# Editing a minibinder against a Sphingomonadaceae DUF1330 protein

Target, a DUF1330 domain-containing protein: MHGAFILTTVTITDSQSFGEYRAAVGQVNARLGGEMLVRGGVREVLEGDAIEGEIVVALGFADAEAARAYITSPEYRALAPMRERAGHFTIRLVA

Starting minibinder, 91 residues: SSEVERLERELEAELEVFGAALDEAVKLWEGVDNLKVFDLQNPLDDLAEATTKVKMLEDPEEKARALRKLIRMAREGIAFFREAIRERRAQ

Structure prediction before any mutation:
Amino acid sequence: MHGAFILTTVTITDSQSFGEYRAAVGQVNARLGGEMLVRGGVREVLEGDAIEGEIVVALGFADAEAARAYITSPEYRALAPMRERAGHFTIRLVA
Amino acid sequence: SSEVERLERELEAELEVFGAALDEAVKLWEGVDNLKVFDLQNPLDDLAEATTKVKMLEDPEEKARALRKLIRMAREGIAFFREAIRERRAQ
Repeated sequence: MHGAFILTTVTITDSQSFGEYRAAVGQVNARLGGEMLVRGGVREVLEGDAIEGEIVVALGFADAEAARAYITSPEYRALAPMRERAGHFTIRLVA
Repeated sequence: SSEVERLERELEAELEVFGAALDEAVKLWEGVDNLKVFDLQNPLDDLAEATTKVKMLEDPEEKARALRKLIRMAREGIAFFREAIRERRAQ
């Protein structure tokens, strides 16, 4: 049961850096929790001005407090430079 | 147990093939289709997560079953990577 999730969308700008980032954030997720609810790419835009090829990831948490604790953790924050090299990220807390 | 040790050796061999095939597939699709590269790396994430859980198992029978699942996952990944390589080279 998930009361909140972190929705991340990514336009990849450097595929190698993105691969490095996903390995690193996978280790953080293993330590801090969060359930992968969505992992995929936008194959087709059915309506609106979205970007094809955008990656969509959603990590579920018990509530907004848990989600915020994850996103503000020192472990997650340490990955910001790598994330910035990998692409354009939009990260939203959804509750 | 000797069954667990045998399966661990088998898994290690499969992971070497897995890694080589993944590396080749990624190199062929890198810069061509970022979604394809993303898809190719998903099995590695899944294997890493499952491997962590298997390492915590102490019951030999339970561990053997989990190791057989990891071996199947590795083989499925290898097949996926090889198909991706064939697809790219047909272009």

The site combined a helical stretch of the target, from S15 to R31, with strand and loop residues including I12, R39 to R43, G53 to I55 and V57. The binder met it with its second helix. Binder L35 lay against target G41, R43, G53 and I55, while binder F38 sat among target F18, R22, R39, G40 and I55. Binder D39, D45 and D46 formed salt bridges with target R43, R22 and R39, respectively.

All structures, and every verdict on whether an edit strengthened, weakened or maintained binding, were computed rather than measured.

## F38W/D39R/Q41F/D46Q

Predicted affinity fell far below that of the start. No reliable complex was modelled, so the new contacts are unknown. The edits removed the acids paired with target R43 and R39 and put a positive charge near the former, a plausible penalty on an arginine-rich surface. The larger rings may also have contributed.

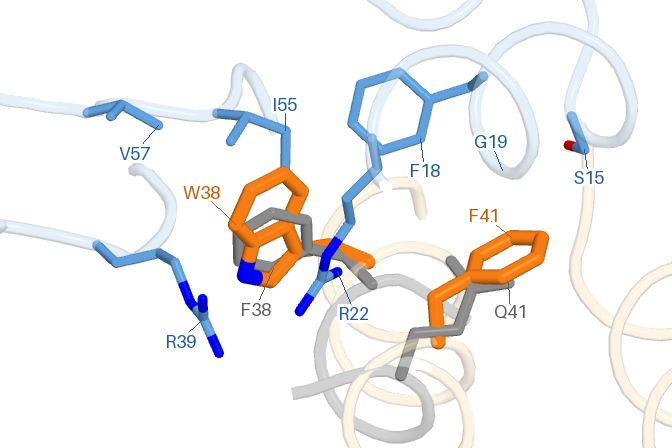
F38W and Q41F near target F18, R22 and I55, with old side chains gray, new ones orange and target residues blue. Only one of the repeated predictions is pictured each time, with dashes for its possible hydrogen bonds; the text counts only contacts that most of the models share.

## E30Y/N34M/F38Q/D46E

This design gave a large predicted loss and could not be placed with confidence. Binder N34 had rested against target I12, and binder F38 against target F18 and I55. A polar glutamine would probably replace that ring poorly, although its effect was not isolated.

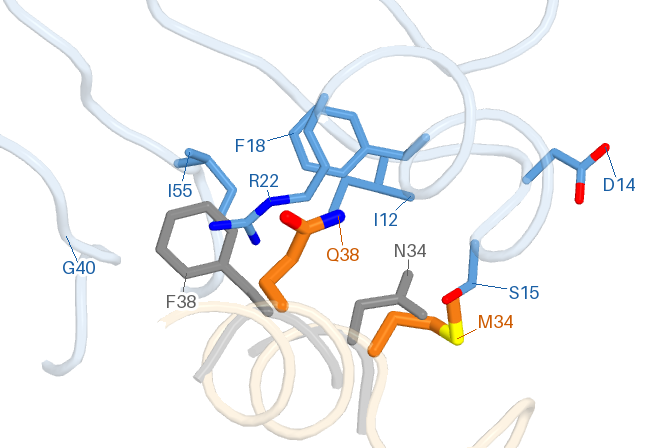
F38Q and N34M laid onto the earlier pose, beside target I12, F18, R22 and I55.

## L35T/N42D

Predicted binding was greatly reduced, with no dependable pose. Threonine offers less nonpolar surface than leucine to target I55 and the nearby glycines. Binder N42 had hydrogen-bonded to target R22, and while aspartate might seem a good partner for arginine, it would join an already acidic stretch of the binder. Either edit could be responsible.

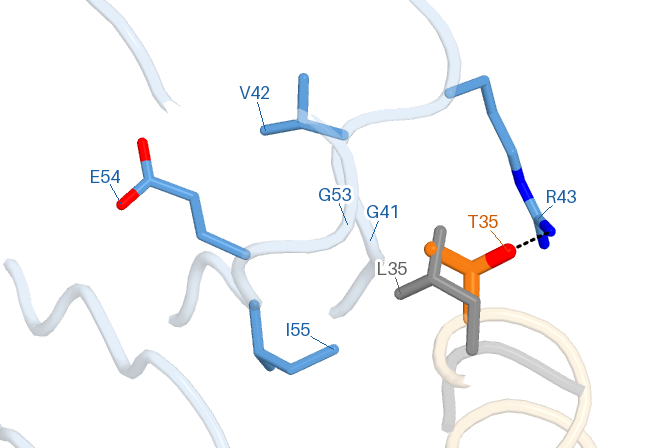
L35T beside target G41, R43, G53 and I55.

## E30L/F38M/N42W/D46Y

These edits were computed to be highly unfavorable, and the binding geometry was left uncertain. They removed the binder's F38 ring and put bulky aromatics in place of its polar partners for target R22 and R39, which probably disturbed both fit and charge pairing.

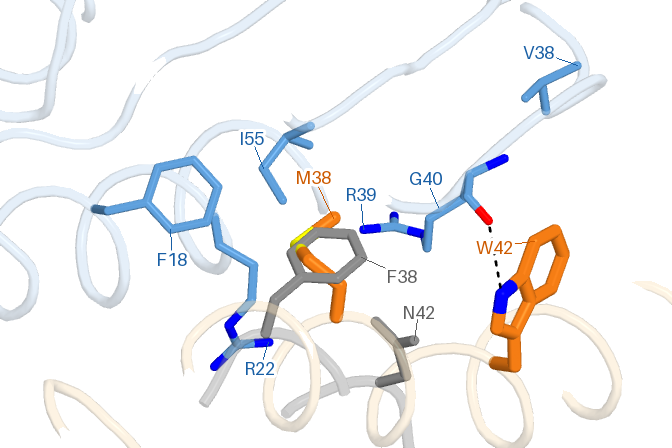
F38M and N42W near target F18, R22, R39 and I55.

## L35Y/Q41Y

Predicted affinity rose sharply, and this became the working design. Binder Y35 kept the leucine's neighbors, reached target V42, and hydrogen-bonded to the target backbone at V42, G53 and E54. Where binder Q41 had met only target R22, its replacement also covered target S15, F18 and G19 and bonded to the S15 backbone.

The pose shifted, adding a hydrogen bond from binder E30 to target S15 and bringing binder F38 against target V57. Glycines leave backbone exposed for a flat ring to lie on, which may explain the gain, though neither tyrosine was tested alone.

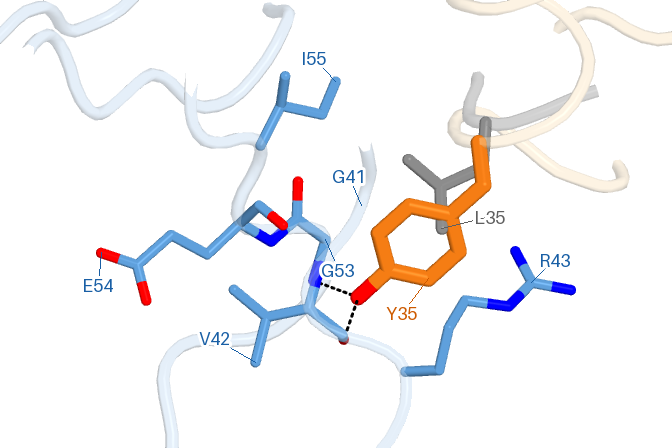
L35Y among target G41, V42, R43, G53, E54 and I55.

## Y41N/E49D

Predicted affinity was much lower than for the working design. Binder N41 only grazed target R22, and the shorter binder D49 kept target A30 but lost G26 and N29. The recently gained contacts of binder E30 and F38 also disappeared. Both new side chains seem too short to span their patches of the target helix.

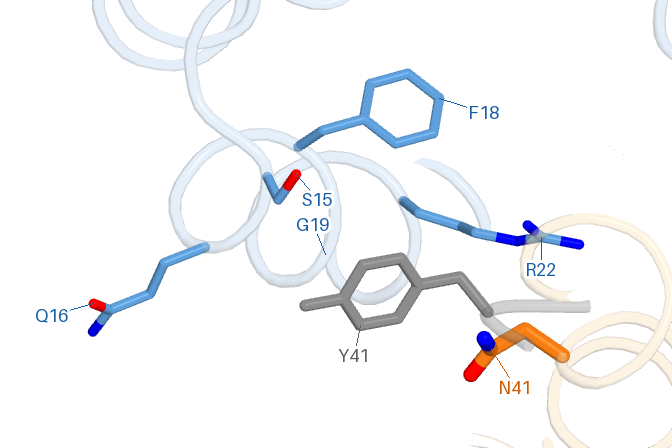
Y41N facing target S15, F18, G19 and R22.

## Y35F/E49Q

This pair brought a predicted gain, and both edits were carried forward. Binder F35 kept the tyrosine's packing without its backbone hydrogen bonds, suggesting that the ring mattered more than the hydroxyl. Binder Q49 covered target G26, N29 and A30 as glutamate had. Elsewhere, binder T52 reached target R31, while binder N42 and D45 lost polar links to target R39. These contacts do not clearly explain the gain.

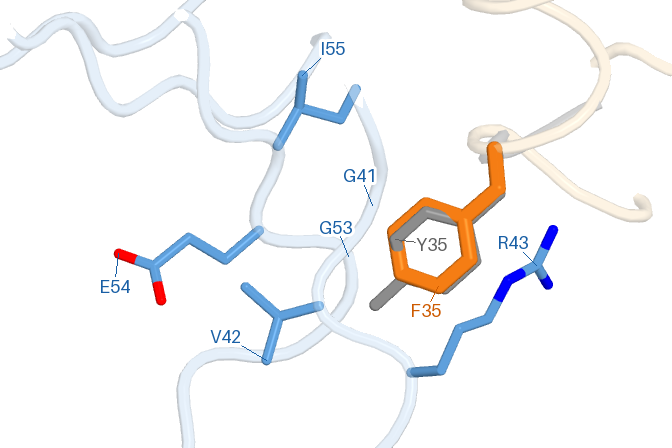
Y35F beside target V42, G53, E54 and I55.

## V26L/F38V/Y41L/L44F

Predicted affinity fell steeply, and no trustworthy complex emerged. Binder F38 and Y41 had both contacted target F18 and R22, and smaller aliphatic residues probably could not fill that space. L44F also added bulk opposite target G19 and A23, whereas binder V26 had been peripheral.

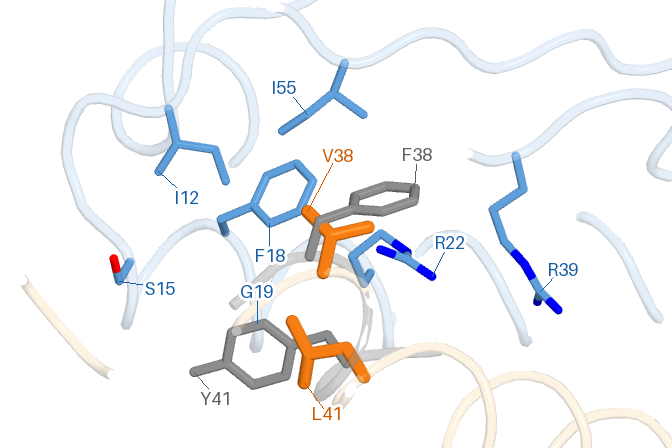
F38V and Y41L near target F18, G19, R22 and I55.

## N42F/D46N

The result was a large predicted loss. Binder F42 still leaned on target R39 but could not keep the hydrogen bond to target R22, and neutral binder N46 gave up the salt bridge to target R39. Binder F38 and Y41 lost contact with target R22 as well, so the original polar pair may help hold the arginines in place.

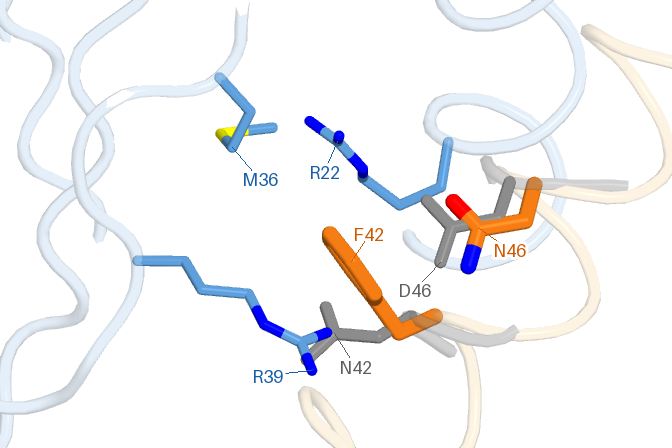
N42F and D46N with target R22, M36 and R39.

## F35L/F38Y/L44D/D45V

Predicted binding was strongly reduced. Binder L35 lost target V42 and I55, and binder Y38 gained a hydrogen bond to target R22 but lost V57. Binder D44 left target G19 and A23, while binder V45 touched target R22 without a salt bridge. Binder Y41 also lost packing, so the damage appears widely spread.

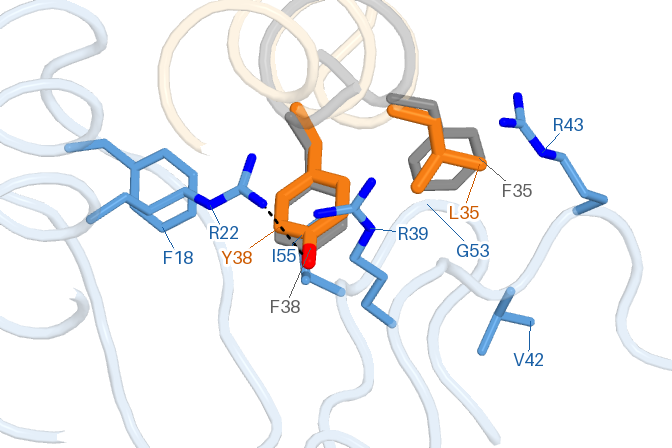
F38Y and F35L near target F18, R22, V42 and I55.

## E30R/L44F

This combination was computed to be very unfavorable. In the binder's loop, R30 lost the hydrogen bond to target S15. Binder F44 merely brushed target A23 and Q27, where leucine had fitted against G19 and A23. Binder A48 and Q49 both lost target G26, as though the larger ring kept the helices from sitting closely.

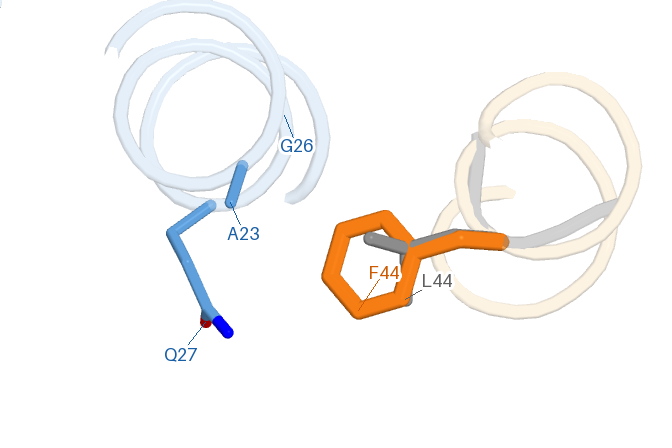
L44F near target A23, G26 and Q27, with the old binder laid onto the new pose.

## F38L/D39L

Predicted affinity was far lower, and the pose could not be established. Binder D39 had made only marginal contact with target R43 in the working design, whereas binder F38 lay at the center of the site. Losing the ring is therefore the likelier cause, suggesting that hydrophobicity alone is not enough there.

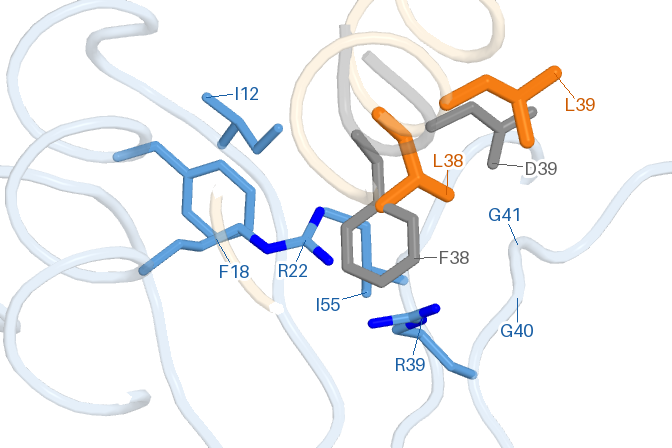
F38L and D39L near target F18, R22, R39 and I55.

## E30P/D39E/L44N/D45L

A large predicted loss followed these edits. None of the new residues held a lasting contact with the target. The hydrogen bond to target S15, the packing against G19 and A23, and the salt bridge to R22 all vanished, so no single edit can be blamed.

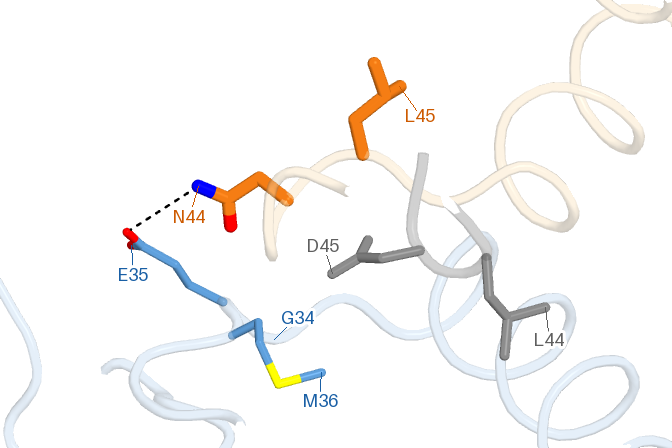
D45L and L44N with target G34, E35 and M36, the old binder laid onto the new pose.

## D39E/D45Q/Q49E/L70A

Predicted binding improved, and all four edits entered the working design. Binder E39 formed a salt bridge with target R43, plausibly through its extra reach. Binder Q45 exchanged a salt bridge with target R22 for a hydrogen bond, so a charge there appears dispensable. Binder E49 kept the same neighbors, and position 70, in the binder's third helix, stayed off the interface. Binder F38 also picked up target G40. Credit belongs to the set as a whole.

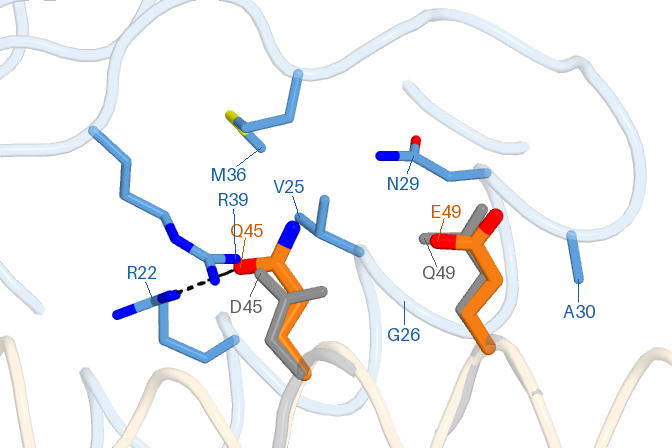
Q49E and D45Q along target R22, G26, N29 and A30.

## F35D/Y41L

Predicted affinity dropped heavily, leaving no credible pose. Aspartate put a small, charged group where the binder's ring had covered target V42, I55 and the adjacent glycines. Leucine could not reproduce the tyrosine's hydrogen bond to the target S15 backbone. Both changes probably cost something.

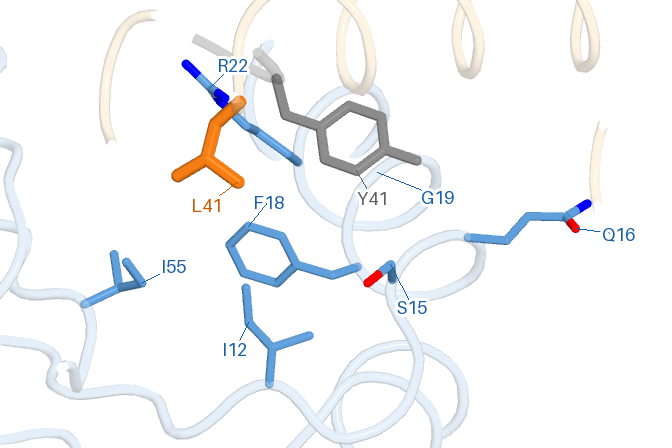
Y41L opposite target S15, F18, G19 and R22.

## F35H/L44H/Q45E/T52E

Predicted binding was essentially unchanged, so the working design stayed. Binder H35 lost target R43 and I55 but bonded to the target E54 backbone. Binder H44 kept the leucine's neighbors and bonded to the target G19 backbone. Binder E45 and E52 formed salt bridges with target R22 and R31. The new polar contacts may have only repaid the lost packing and the cost of shedding water.

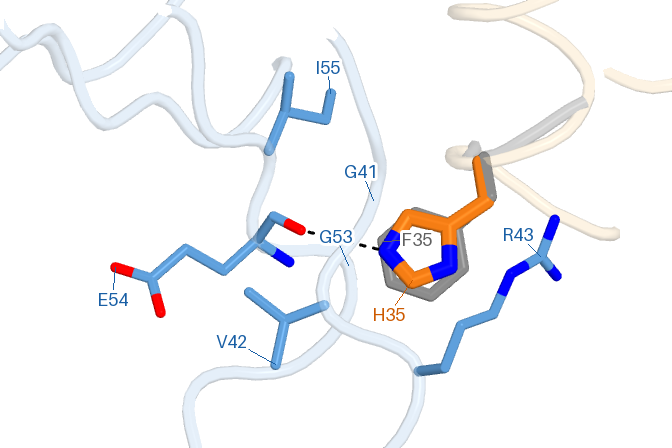
F35H beside target G41, V42, G53 and E54.

## T52N/M56F

Predicted affinity stayed about level, and neither edit was kept. Binder N52 met target Q27 and A30 as threonine had, and binder F56 settled against target R31, which methionine had only skimmed. This end of the interface seems tolerant of substitution.

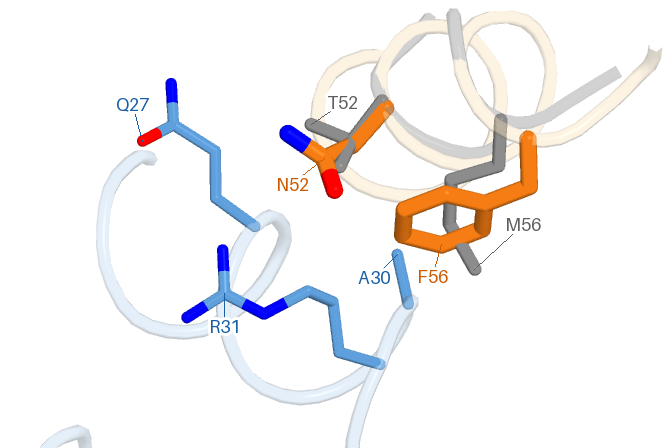
T52N and M56F near target Q27, A30 and R31.

## E30D/F38W/Y41W/T52S

This design was computed to be unfavorable. Binder D30 still bonded to target S15, and binder W38 kept most contacts, losing target G40. Binder W41 retained the packing but not the hydrogen bond to the target S15 backbone, and binder S52 hardly reached target Q27 and A30. Binder N34 and L44 lost target I12 and G19, respectively, perhaps because the larger rings altered the fit.

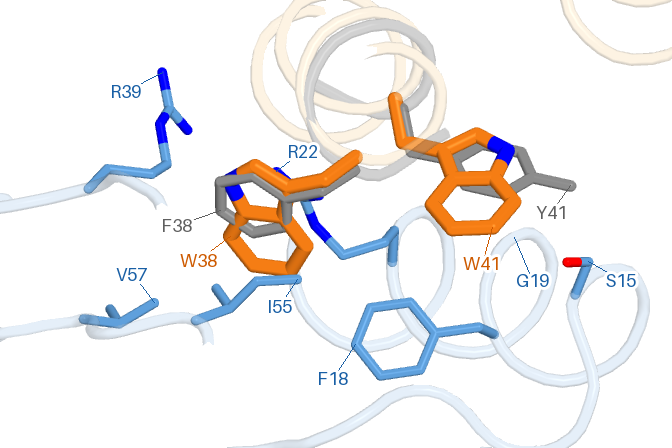
F38W and Y41W among target S15, F18, R22, I55 and V57.

## The final design and what the target wants

The best design came from D39E/D45Q/Q49E/L70A. It differed from the start by L35F/D39E/Q41Y/D45Q/L70A, with much higher predicted affinity and a confidently modelled interface.

Final sequence: SSEVERLERELEAELEVFGAALDEAVKLWEGVDNFKVFELYNPLQDLAEATTKVKMLEDPEEKARALRKAIRMAREGIAFFREAIRERRAQ

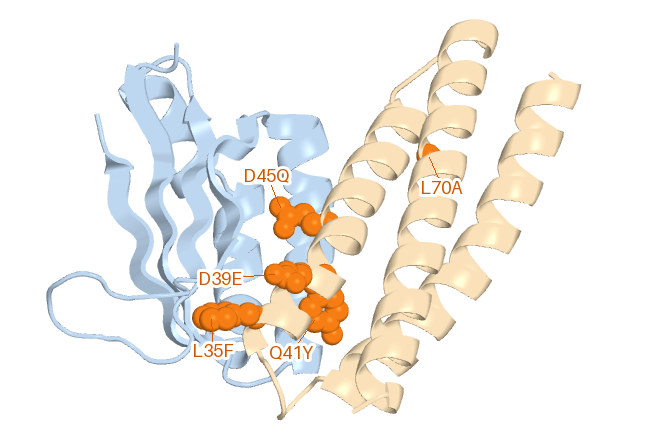
The final complex, with the target pale blue, the binder pale orange and side chains that differ from the start as orange spheres.

The predictions favor a helix with aromatic residues at binder positions 35, 38 and 41. Phenylalanine suits 35, against target G41 to R43, G53 and I55, with tyrosine and histidine also workable. Position 38 favors phenylalanine between target F18, R22 and I55: every design replacing it lost predicted affinity, though always alongside other edits. At 41, tyrosine both covers the target helix and bonds to its S15 backbone.

Around these rings, the predictions favor polar partners for the target's arginines: binder E39 for R43, binder N42 for R22 and R39, glutamine or an acid at binder 45 for R22, and binder D46 for R39. Binder L44, A48 and a glutamate or glutamine at 49 fit the glycine- and alanine-rich face of the target helix, while binder 52 and 56 allow more freedom.

Judging from these combined edits, the predictions argue against small or aliphatic replacements for the rings, hydrophobic residues at binder 42 or 45, arginine at binder 30 or 39, and phenylalanine, aspartate or asparagine at binder 44.